Acylphosphatase (Paramecium): stepwise substitutions in an antibody Fv

Target, acylphosphatase from Paramecium: MIKKYFSFDFQVIGKVQGVFFRKFTKEQGTNLGLVGWVENQKDGSVKGVAQGDQKKCEEMIHWLSNVGSPKSKIEKMIKTNEREIDKLQYKDFSVRDDKKQK
Starting binder, VH and VL, each numbered sequentially along its chain: VH: QVQLQQSGPELVRPGVSVKISCKGSGHDSDFYFSHWVRQSHVKSLEWIGVIAFNLGNTNYNQRFKGKATMTVDKSSSTAYLELARLTSEDSAIYYCSRLEFYSFGQKVYWGQGTTLTVSS VL: DIMLTQSPLSLPVSLGDQASISCRSSQGLNDGTVVNYYEWYLQKPGQSPKLLIYKISNRASGVPDRFSGSGSGTDFILKISRVEAEDLGVYYCFQARSQRFTFGGGTKLEIK

In silico complex, binder last:
């Protein structure tokens, strides 16, 4: 039986750097059983990818949009590249260095 | 079936604090979002804040910062709202609400409400 | 803050009439990639609010098909094609966007 997963990309715009946003995103993603990554961007935003069970992805999307880290101030949460996948593409949920991104 | 049971009505004097509880049953996940909302005759429904059960992190309506404190107890599936330095303007019905997601939809559950009366 | 302005504040009807309730957001434009939540609730006398419509136009479980939601940008509408006695109460629009959660002021649907 082939298990199906969900994948989405995200970009969070607002006061989201210097407020532990990546740390809380990693913790939330890991606790939901999701894999992927989160990274600060040069423009001040935070981007990443999350993959896993579709229900847990919806919970993550809501958290990224409406809850965030305690001191964050979210102006927009942009969700793109939503797709069903048959294989997870990461082994854990990690924080990435923005200088080394593709 | 998910049910939210709130603590009973409160009649209190100005200046004190009160803590309202909201116990859930029928939940099968620790990753719900719990909201608090109040309703008065002067102002209709006012959103107070949201708390994520898994991390306990919160987002408050700015108008309720310093007034409201939300906490959760995951082991009992209970959310709490503490209200400080009460005045007659805090008299209202306080509701808890929980948001649950499904693959193609969502459900919202509401408690029965807790009436708070702050006597003048 | 995002404000939601409902109109009318009171909507007297006869049973069987069509009813239309408007909600205007002070900020809006869902371009399809910005995550946003728009909902409608009904509160009957003595009861907690109940979800009618989520994501602008989707009926919640158990909601009759005489209820429909629509809208875009800043303007959202709830329609009831044929009002029944069980539909009476106060209707609220609601939005959640970027840590900001707002209810409209309510529209009371009542018998003439």
């Amino acid at each position: 039986m082939i298990k199906k997963y969900f994948s989405f990309d995200f970009q969070v715009i607002g006061k989201v750097q210097g407020v532990f946003f990546r740390k809380f995103t990693k913790e939330q993603g890991t606790n939901l059983g999701l894999v992927g990554w989160v990274e600060n961007q040069k423009d001040g935003s935070v981007k990443g990818v999350a993959q896993g069970d579709q229900k847990k992805c919806e919970e993550m999307i809501h958290w990224l949009s409406n809850v965030g880290s305690p001191k964050s101030k979210i102006e927009k949460m942009i969700k793109t590249n939503e797709r069903e996948i048959d294989k997870l593409q990461y082994k854990d949920f990690s924080v990435r260095d923005d200088k080394k991104q593709k | 079936q998910v049910q939210l049971q709130q603590s009973g009505p409160e009649l209190v004097r100005p200046g004190v604090s009160v803590k309202i509880s909201c116990k859930g049953s029928g939940h099968d996940s620790d990753f719900y979002f719990s909201h608090w909302v109040r309703q008065s005759h002067v102002k209709s429904l006012e959103w107070i804040g949201v708390i994520a059960f898994n991390l306990g992190n919160t987002n408050y309506n700015q108008r309720f910062k310093g007034k409201a404190t939300m906490t959760v107890d995951k082991s009992s599936s209970t959310a709490y709202l503490e209200l400080a330095r009460l005045t007659s303007e805090d008299s209202a019905i306080y509701y808890c609400s929980r948001l649950e997601f499904y693959s193609f939809g969502q459900k919202v559950y509401w408690g029965q409400g807790t009436t708070l009366t702050v006597s003048s | 803050d995002i404000m939601l302005t409902q109109s009318p504040l009171s909507l007297p009807v006869s049973l069987g009439d069509q009813a239309s309730i408007s909600c205007r957001s002070s900020q809006g434009l869902n371009d399809g990639t910005v995550v946003n939540y728009y909902e409608w609730y009904l509160q009957k006398p003595g009861q907690s609010p109940k979800l009618l419509i989520y994501k602008i136009s989707n009926r919640a479980s158990g909601v009759p098909d005489r209820f429909s939601g629509s809208g875009s940008g800043t303007d959202f509408i709830l329609k009831i094609s044929r009002v029944e006695a069980e539909d009476l109460g106060v209707y609220y629009c609601f939005q959640a966007r970027s840590q900001r959660f707002t209810f409209g002021g309510g529209t009371k649907l009542e018998i003439k």
Nothing here was measured: the structures came from a prediction model, and the effect of each sequence change was inferred from that model's own confidence in the interface.

Step 1 combined VH p.Phe101Val with VL p.Gln99Trp. Phe101, in CDR-H3, lay against the target's Glu58, Glu59 and His62. Gln99, in CDR-L3, paired backbone to backbone with the target's Ser65, while its side chain hydrogen-bonded to Ser72 and to the backbones of Val67, Ser72 and Ile74. Tried together, the two substitutions made binding to the target drop sharply, per model. Neither new residue was placed reliably. Trp cannot replace the hydrogen bonds of a Gln amide, and Val is smaller than Phe, so either change may have hurt; the pair does not say which. The starting design remained the running best.

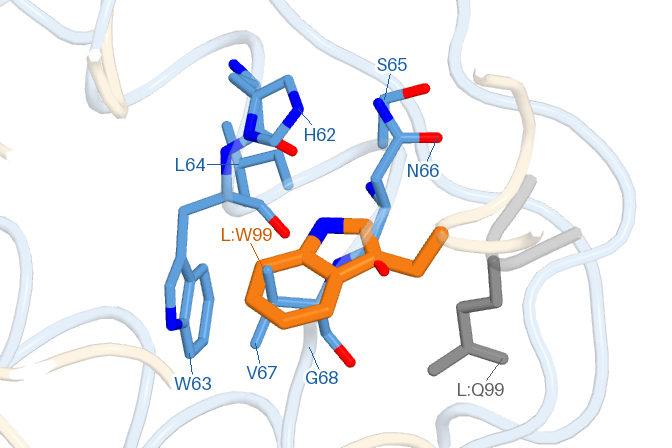
Close-up of VL p.Gln99Trp laid onto the starting design's pose, with the old side chain gray, the new one orange and target residues including Ser65, Asn66 and Val67 blue. Dashes in these pictures mark polar contacts in a single prediction; the text follows the consensus of the predictions, so the two can differ.

Step 2 was VL p.Tyr37His. Tyr37, in CDR-L1, rested against the target's His62. Once the substitution was made, the binder was predicted to grip the target about as tightly as the running best did. His37 held no lasting contact, and the backbone pairing of VL Gln99 with Ser65 also disappeared. The Tyr contact was probably worth little in the prediction. The substitution was not carried forward.

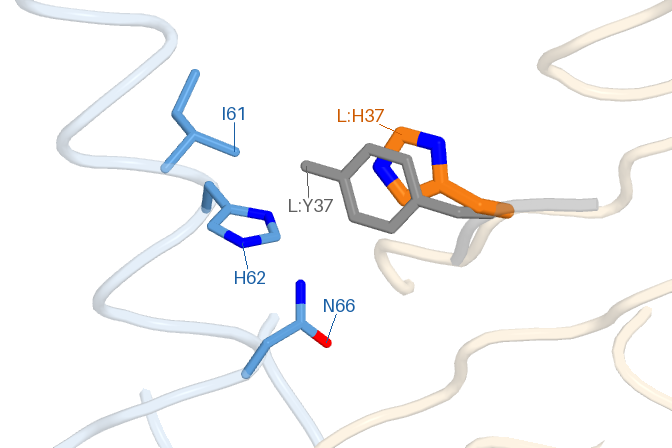
Close-up of VL p.Tyr37His with the target's Ile61, His62 and Asn66.

Step 3 paired VH p.Phe31Leu with VH p.Ser103Gln. Phe31, in CDR-H1, sat against the target's Asn31 and Leu32; Ser103, in CDR-H3, touched Gln54. The predicted outcome of the pair was no real change in binding to the target. Leu31 lost its lasting contacts and Gln103 only grazed Gln54, which suggests that neither original contact counted for much, though offsetting effects are possible. The running best stood.

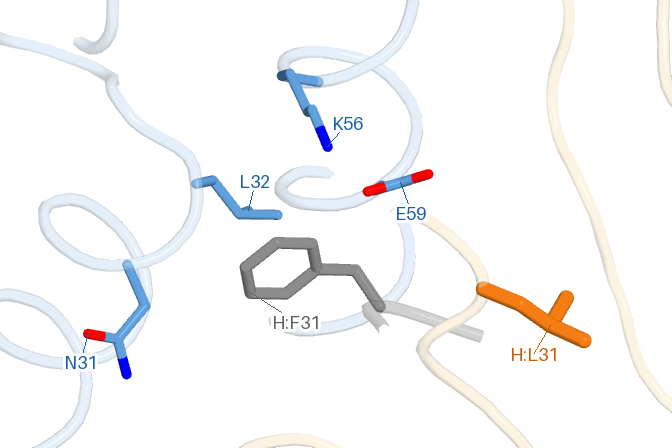
Close-up of VH p.Phe31Leu with the target's Asn31, Leu32, Lys56 and Glu59.

Step 4 was VH p.Ala52Leu. Ala52, in CDR-H2, made only marginal contact with the target's Trp63. Predicted affinity class for the substitution: compromised. The model gave no trustworthy placement for Leu52, so there are no new contacts to read. The larger side chain may simply have lacked room. Ala52 was kept.

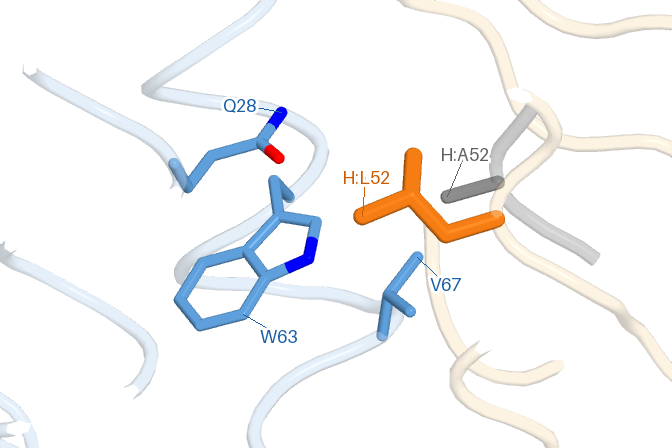
Close-up of VH p.Ala52Leu laid onto the earlier design's pose, with the target's Gln28, Trp63 and Val67.

Step 5 was VL p.Leu29Asp. Leu29, in CDR-L1, had no lasting contact with the target. Note on the substitution: predicted binding went up. Asp29 came only marginally close to the target's Lys76, but its negative charge near a positive one is a plausible reason for the gain. The design with Asp29 became the running best.

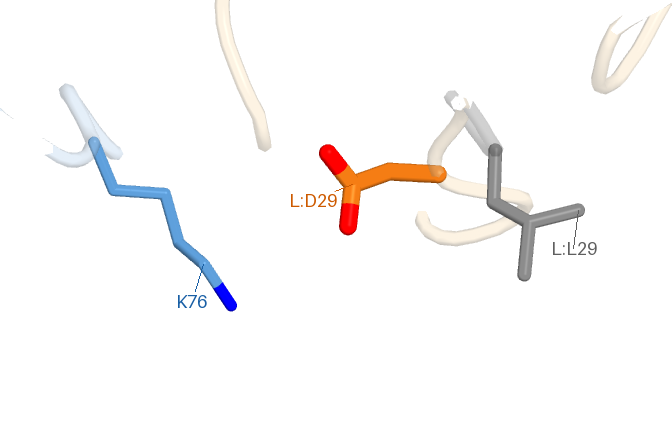
Close-up of VL p.Leu29Asp with the target's Lys76.

Step 6 combined VH p.Phe31Val with VL p.Phe101Asn. Phe31 still lay against the target's Asn31 and Leu32, and Phe101, in CDR-L3, against Asn66. Relative to the running best, the pair seemed, by prediction, to favor complex formation with the target. Val31 now packed against Leu32 and Glu59, and Asn101 hydrogen-bonded to Asn66, a polar partner that suits an amide better than a ring. VH Asn54 also gained a hydrogen bond to the target's Asn31, while VH Asn57 lost its bond to the backbone of Gly68. The two substitutions cannot be credited separately. Both were carried forward.

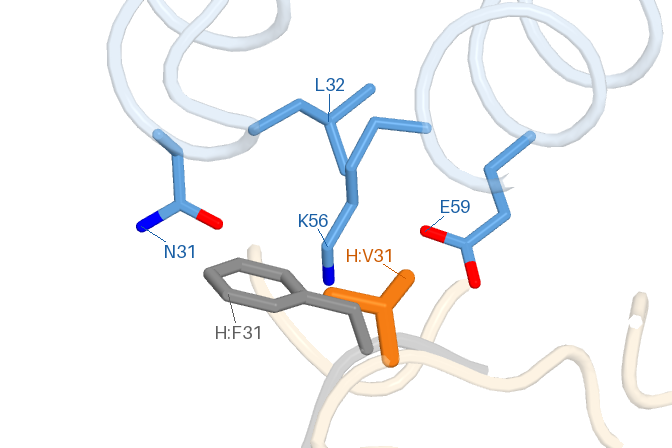
Close-up of VH p.Phe31Val with the target's Asn31, Leu32, Lys56 and Glu59.

Step 7 was VH p.Phe101Ile, at the CDR-H3 residue lying against the target's Glu58, Glu59 and His62. Tried alone, it made binding to the target drop, per model. Ile101 kept all three neighbors and even added a hydrogen bond from its backbone to Lys55, so the contact list does not explain the loss. The missing aromatic ring is one possible reason. Phe101 stayed.

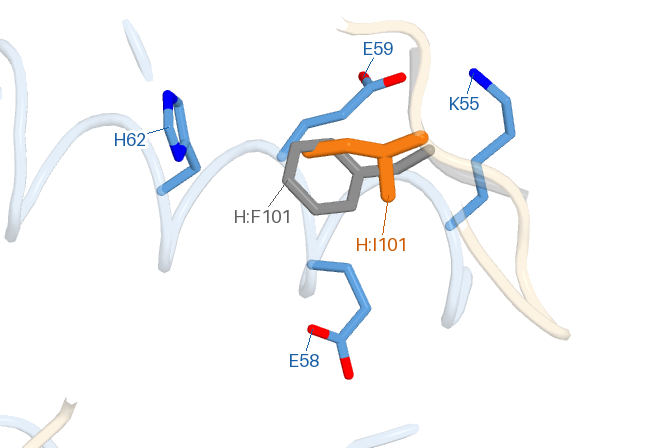
Close-up of VH p.Phe101Ile with the target's Lys55, Glu58, Glu59 and His62.

Step 8 paired VH p.Asn54Met with VL p.Asn101Leu. Asn54, in CDR-H2, hydrogen-bonded to the target's Gln28 and Asn31; Asn101 did the same with Asn66. Once both were replaced, the binder was predicted to grip the target far more loosely than the running best did. Neither new side chain was placed with confidence. Met and Leu cannot make the amide's hydrogen bonds, a likely cause, but the shares of the two are unknown. The running best was unchanged.

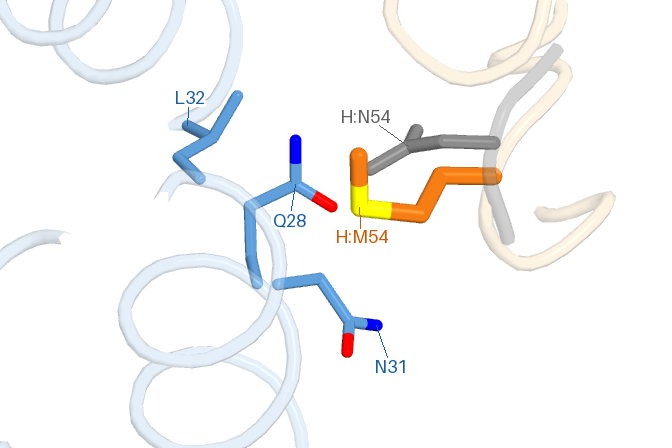
Close-up of VH p.Asn54Met with the target's Gln28, Asn31 and Leu32.

Step 9 combined VH p.Phe33Tyr with VL p.Asp29Gln. Phe33, in CDR-H1, packed against the target's Glu59, His62, Trp63 and Val67, and Asp29 was by now modelled in a salt bridge with Lys76. The predicted outcome of the pair was a large loss of binding to the target. Tyr33 gained hydrogen bonds to Gln28 and to the backbone of Glu59 but no longer packed against Glu59. Gln29 made no lasting contact; being uncharged, it cannot form the salt bridge, which may account for part of the loss. Neither substitution was kept.

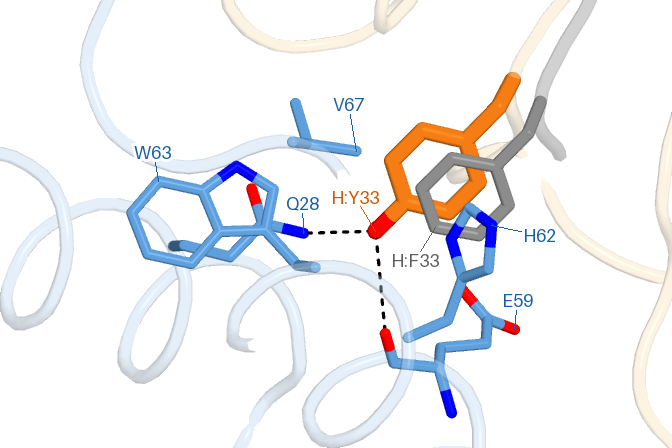
Close-up of VH p.Phe33Tyr with the target's Gln28, Glu59, His62, Trp63 and Val67.

Step 10 was VH p.Asp30Glu. Asp30, in CDR-H1, formed a salt bridge with the target's Lys56. Predicted affinity class for the substitution: unaltered. Glu30 kept the charge but not the contact, so this salt bridge seems to contribute little in the model. Asp30 remained.

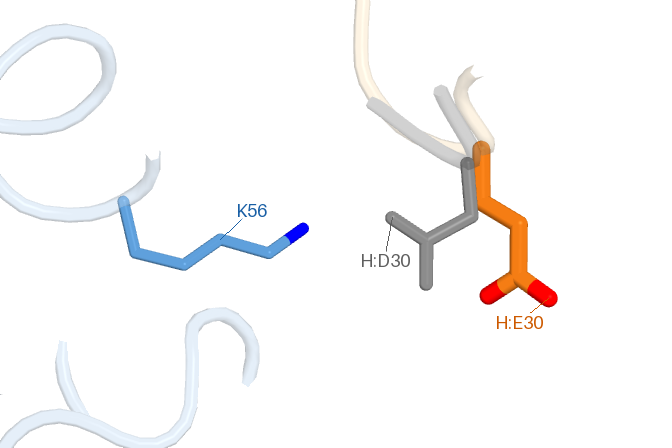
Close-up of VH p.Asp30Glu with the target's Lys56.

Step 11 was VH p.Phe33Met, at the residue packed against the target's Glu59, His62, Trp63 and Val67. Note on the substitution: predicted binding went down. Met33 reached only Trp63 and Val67, and on the other chain the salt bridge from VL Arg100 to Glu75 was lost. A flexible, non-aromatic chain is probably a poor stand-in for the ring. Phe33 stayed.

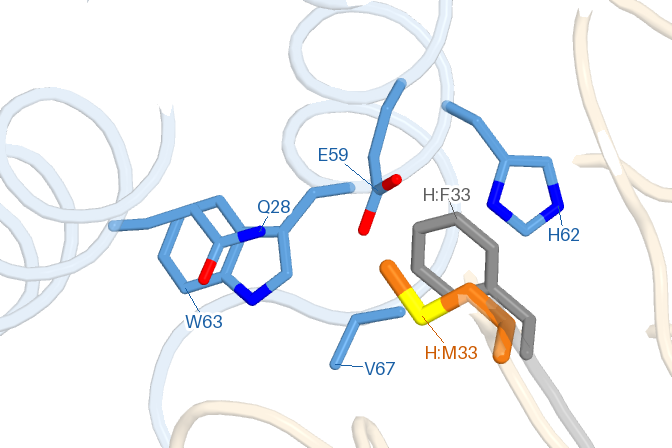
Close-up of VH p.Phe33Met with the target's Gln28, Glu59, His62, Trp63 and Val67.

Step 12 was VH p.Phe33His, at the same site and with the same four neighbors to preserve. Relative to the running best, it seemed, by prediction, to disfavor complex formation with the target. His33 hydrogen-bonded to His62 and packed against His62 and Trp63, but lost Glu59 and Val67. Its smaller, more polar ring probably fills this greasy spot less well. Phe33 stayed again.

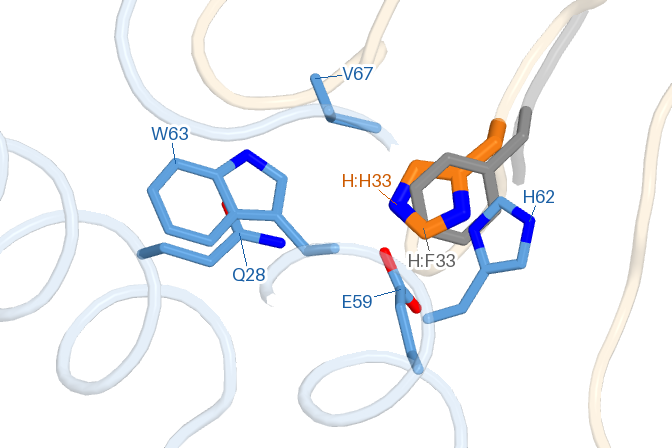
Close-up of VH p.Phe33His with the target's Gln28, Glu59, His62, Trp63 and Val67.

Step 13 was VH p.Asn57His. Asn57, in CDR-H2, packed against the target's Phe24 and hydrogen-bonded to Trp63. Tried alone, it made binding to the target rise, per model. His57 packed against both Phe24 and Trp63 and hydrogen-bonded to Glu27 and Trp63, at the cost of VH Leu55's contact with Gln28. An aromatic ring that can also hydrogen-bond suits this mix of aromatic and acidic neighbors, a likely reason for the gain. His57 joined the running best.

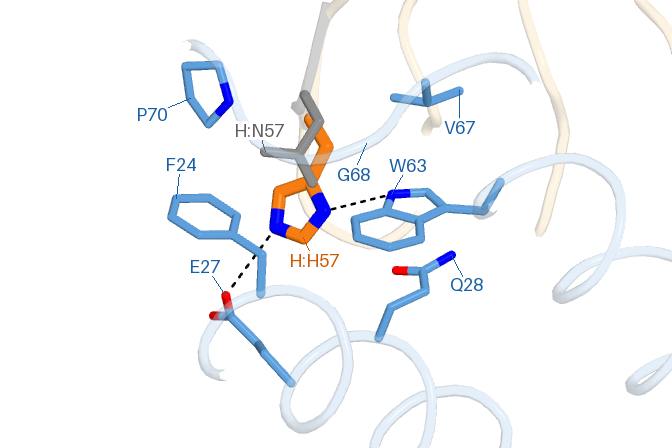
Close-up of VH p.Asn57His with target residues including Phe24, Glu27 and Trp63.

Step 14 paired VH p.Phe33Leu with VH p.Ser103Val. Phe33 had its usual four neighbors, and Ser103 hydrogen-bonded through its backbone to the target's Gln54. Once both were replaced, the binder was predicted to grip the target far more loosely than the running best did. Leu33 kept His62 and Val67 but lost Glu59 and Trp63; Val103 packed against Gln54 without the hydrogen bond. VL Gln99 also lost its backbone pairing with Ser65. The missing ring at position 33 probably mattered, though the pair leaves Val103's part open. Neither was carried forward.

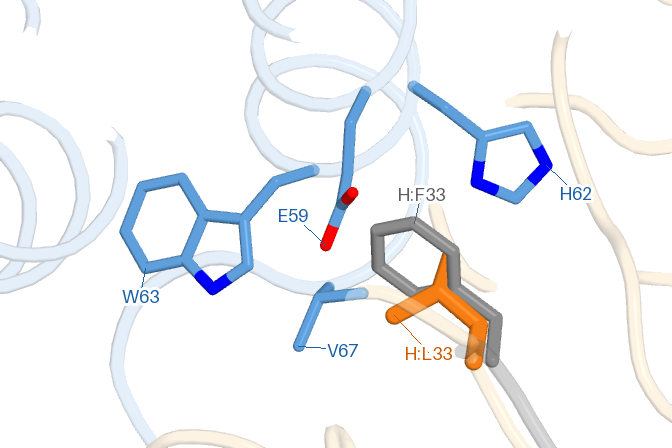
Close-up of VH p.Phe33Leu with the target's Glu59, His62, Trp63 and Val67.

Step 15 was VL p.Thr33Asn. Thr33, in CDR-L1, paired backbone to backbone with the target's Lys79 and packed against Thr80. The predicted outcome of the substitution was no real change in binding to the target. Asn33 repeated both contacts, as might be expected where the backbone does much of the work. Thr33 was retained.

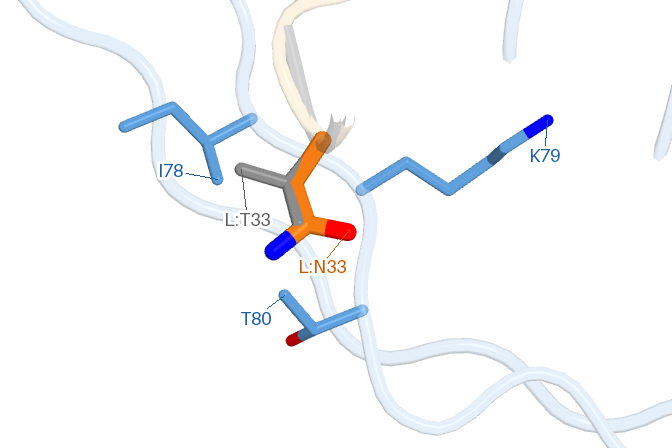
Close-up of VL p.Thr33Asn with the target's Ile78, Lys79 and Thr80.

Step 16 was VH p.Asn54Tyr, at the residue hydrogen-bonded to the target's Gln28 and Asn31. Predicted affinity class for the substitution: severely compromised. Tyr54 still packed against Asn31 but made neither hydrogen bond, and His57 lost its bond to Glu27. The bulkier ring probably fits poorly where a small amide had served two polar partners. Asn54 stayed.

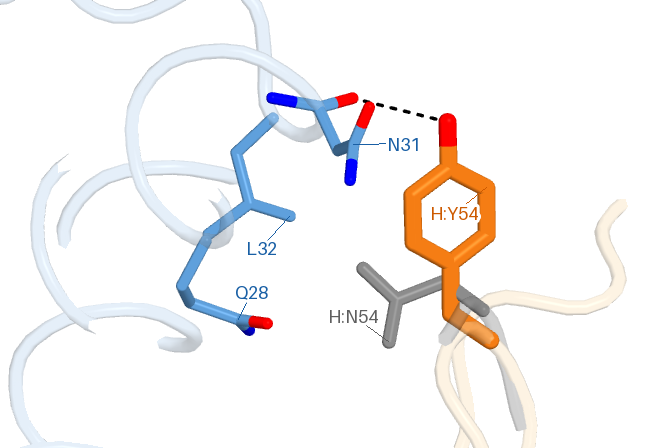
Close-up of VH p.Asn54Tyr with the target's Gln28, Asn31 and Leu32.

The overall best was therefore the design from step 13, carrying VH Val31 and His57 with VL Asp29 and Asn101, and predicted to bind far better than the start.

Best design, VH and VL: VH: QVQLQQSGPELVRPGVSVKISCKGSGHDSDVYFSHWVRQSHVKSLEWIGVIAFNLGHTNYNQRFKGKATMTVDKSSSTAYLELARLTSEDSAIYYCSRLEFYSFGQKVYWGQGTTLTVSS VL: DIMLTQSPLSLPVSLGDQASISCRSSQGDNDGTVVNYYEWYLQKPGQSPKLLIYKISNRASGVPDRFSGSGSGTDFILKISRVEAEDLGVYYCFQARSQRNTFGGGTKLEIK

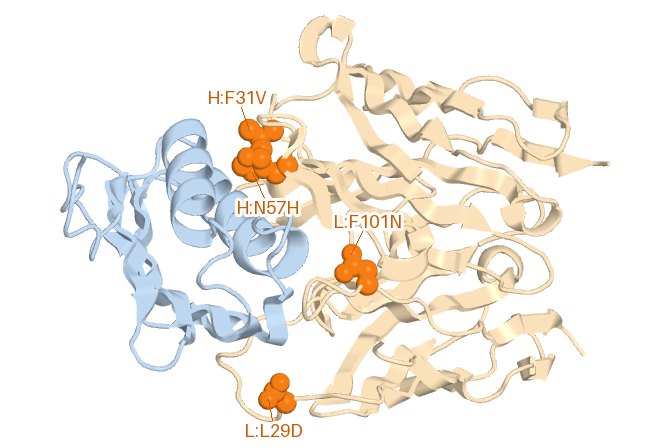
The whole complex, target pale blue and binder pale orange, with the side chains that differ from the start as orange spheres.

For this target, the predictions favor a VH built around Phe33, set against Glu59, His62, Trp63 and Val67. Tyr, Met, His and Leu all lost the packing on Glu59 and all ranked lower, although Tyr and Leu were tested only alongside other changes. Phe101 is also best left aromatic: Ile ranked lower alone, and Val did so in a pair. Position 54 wants a small amide facing Gln28 and Asn31, not Tyr and probably not Met, while position 57 favors His beside Phe24, Glu27 and Trp63. Position 52 should stay small.

On VL, position 29 favors a negative charge near Lys76. Asn at position 101, facing Asn66, looks suitable, but it arrived together with VH Val31, so the credit is shared. Gln99, with its many hydrogen bonds, is probably best left alone, though Trp was tried there only in a pair. VH Asp30 and VL Thr33 and Tyr37 tolerated the single changes tried, which makes them less likely places for large predicted gains or losses. The main things to avoid are greasy or bulky side chains where the target offers polar partners, and the loss of the ring at VH position 33.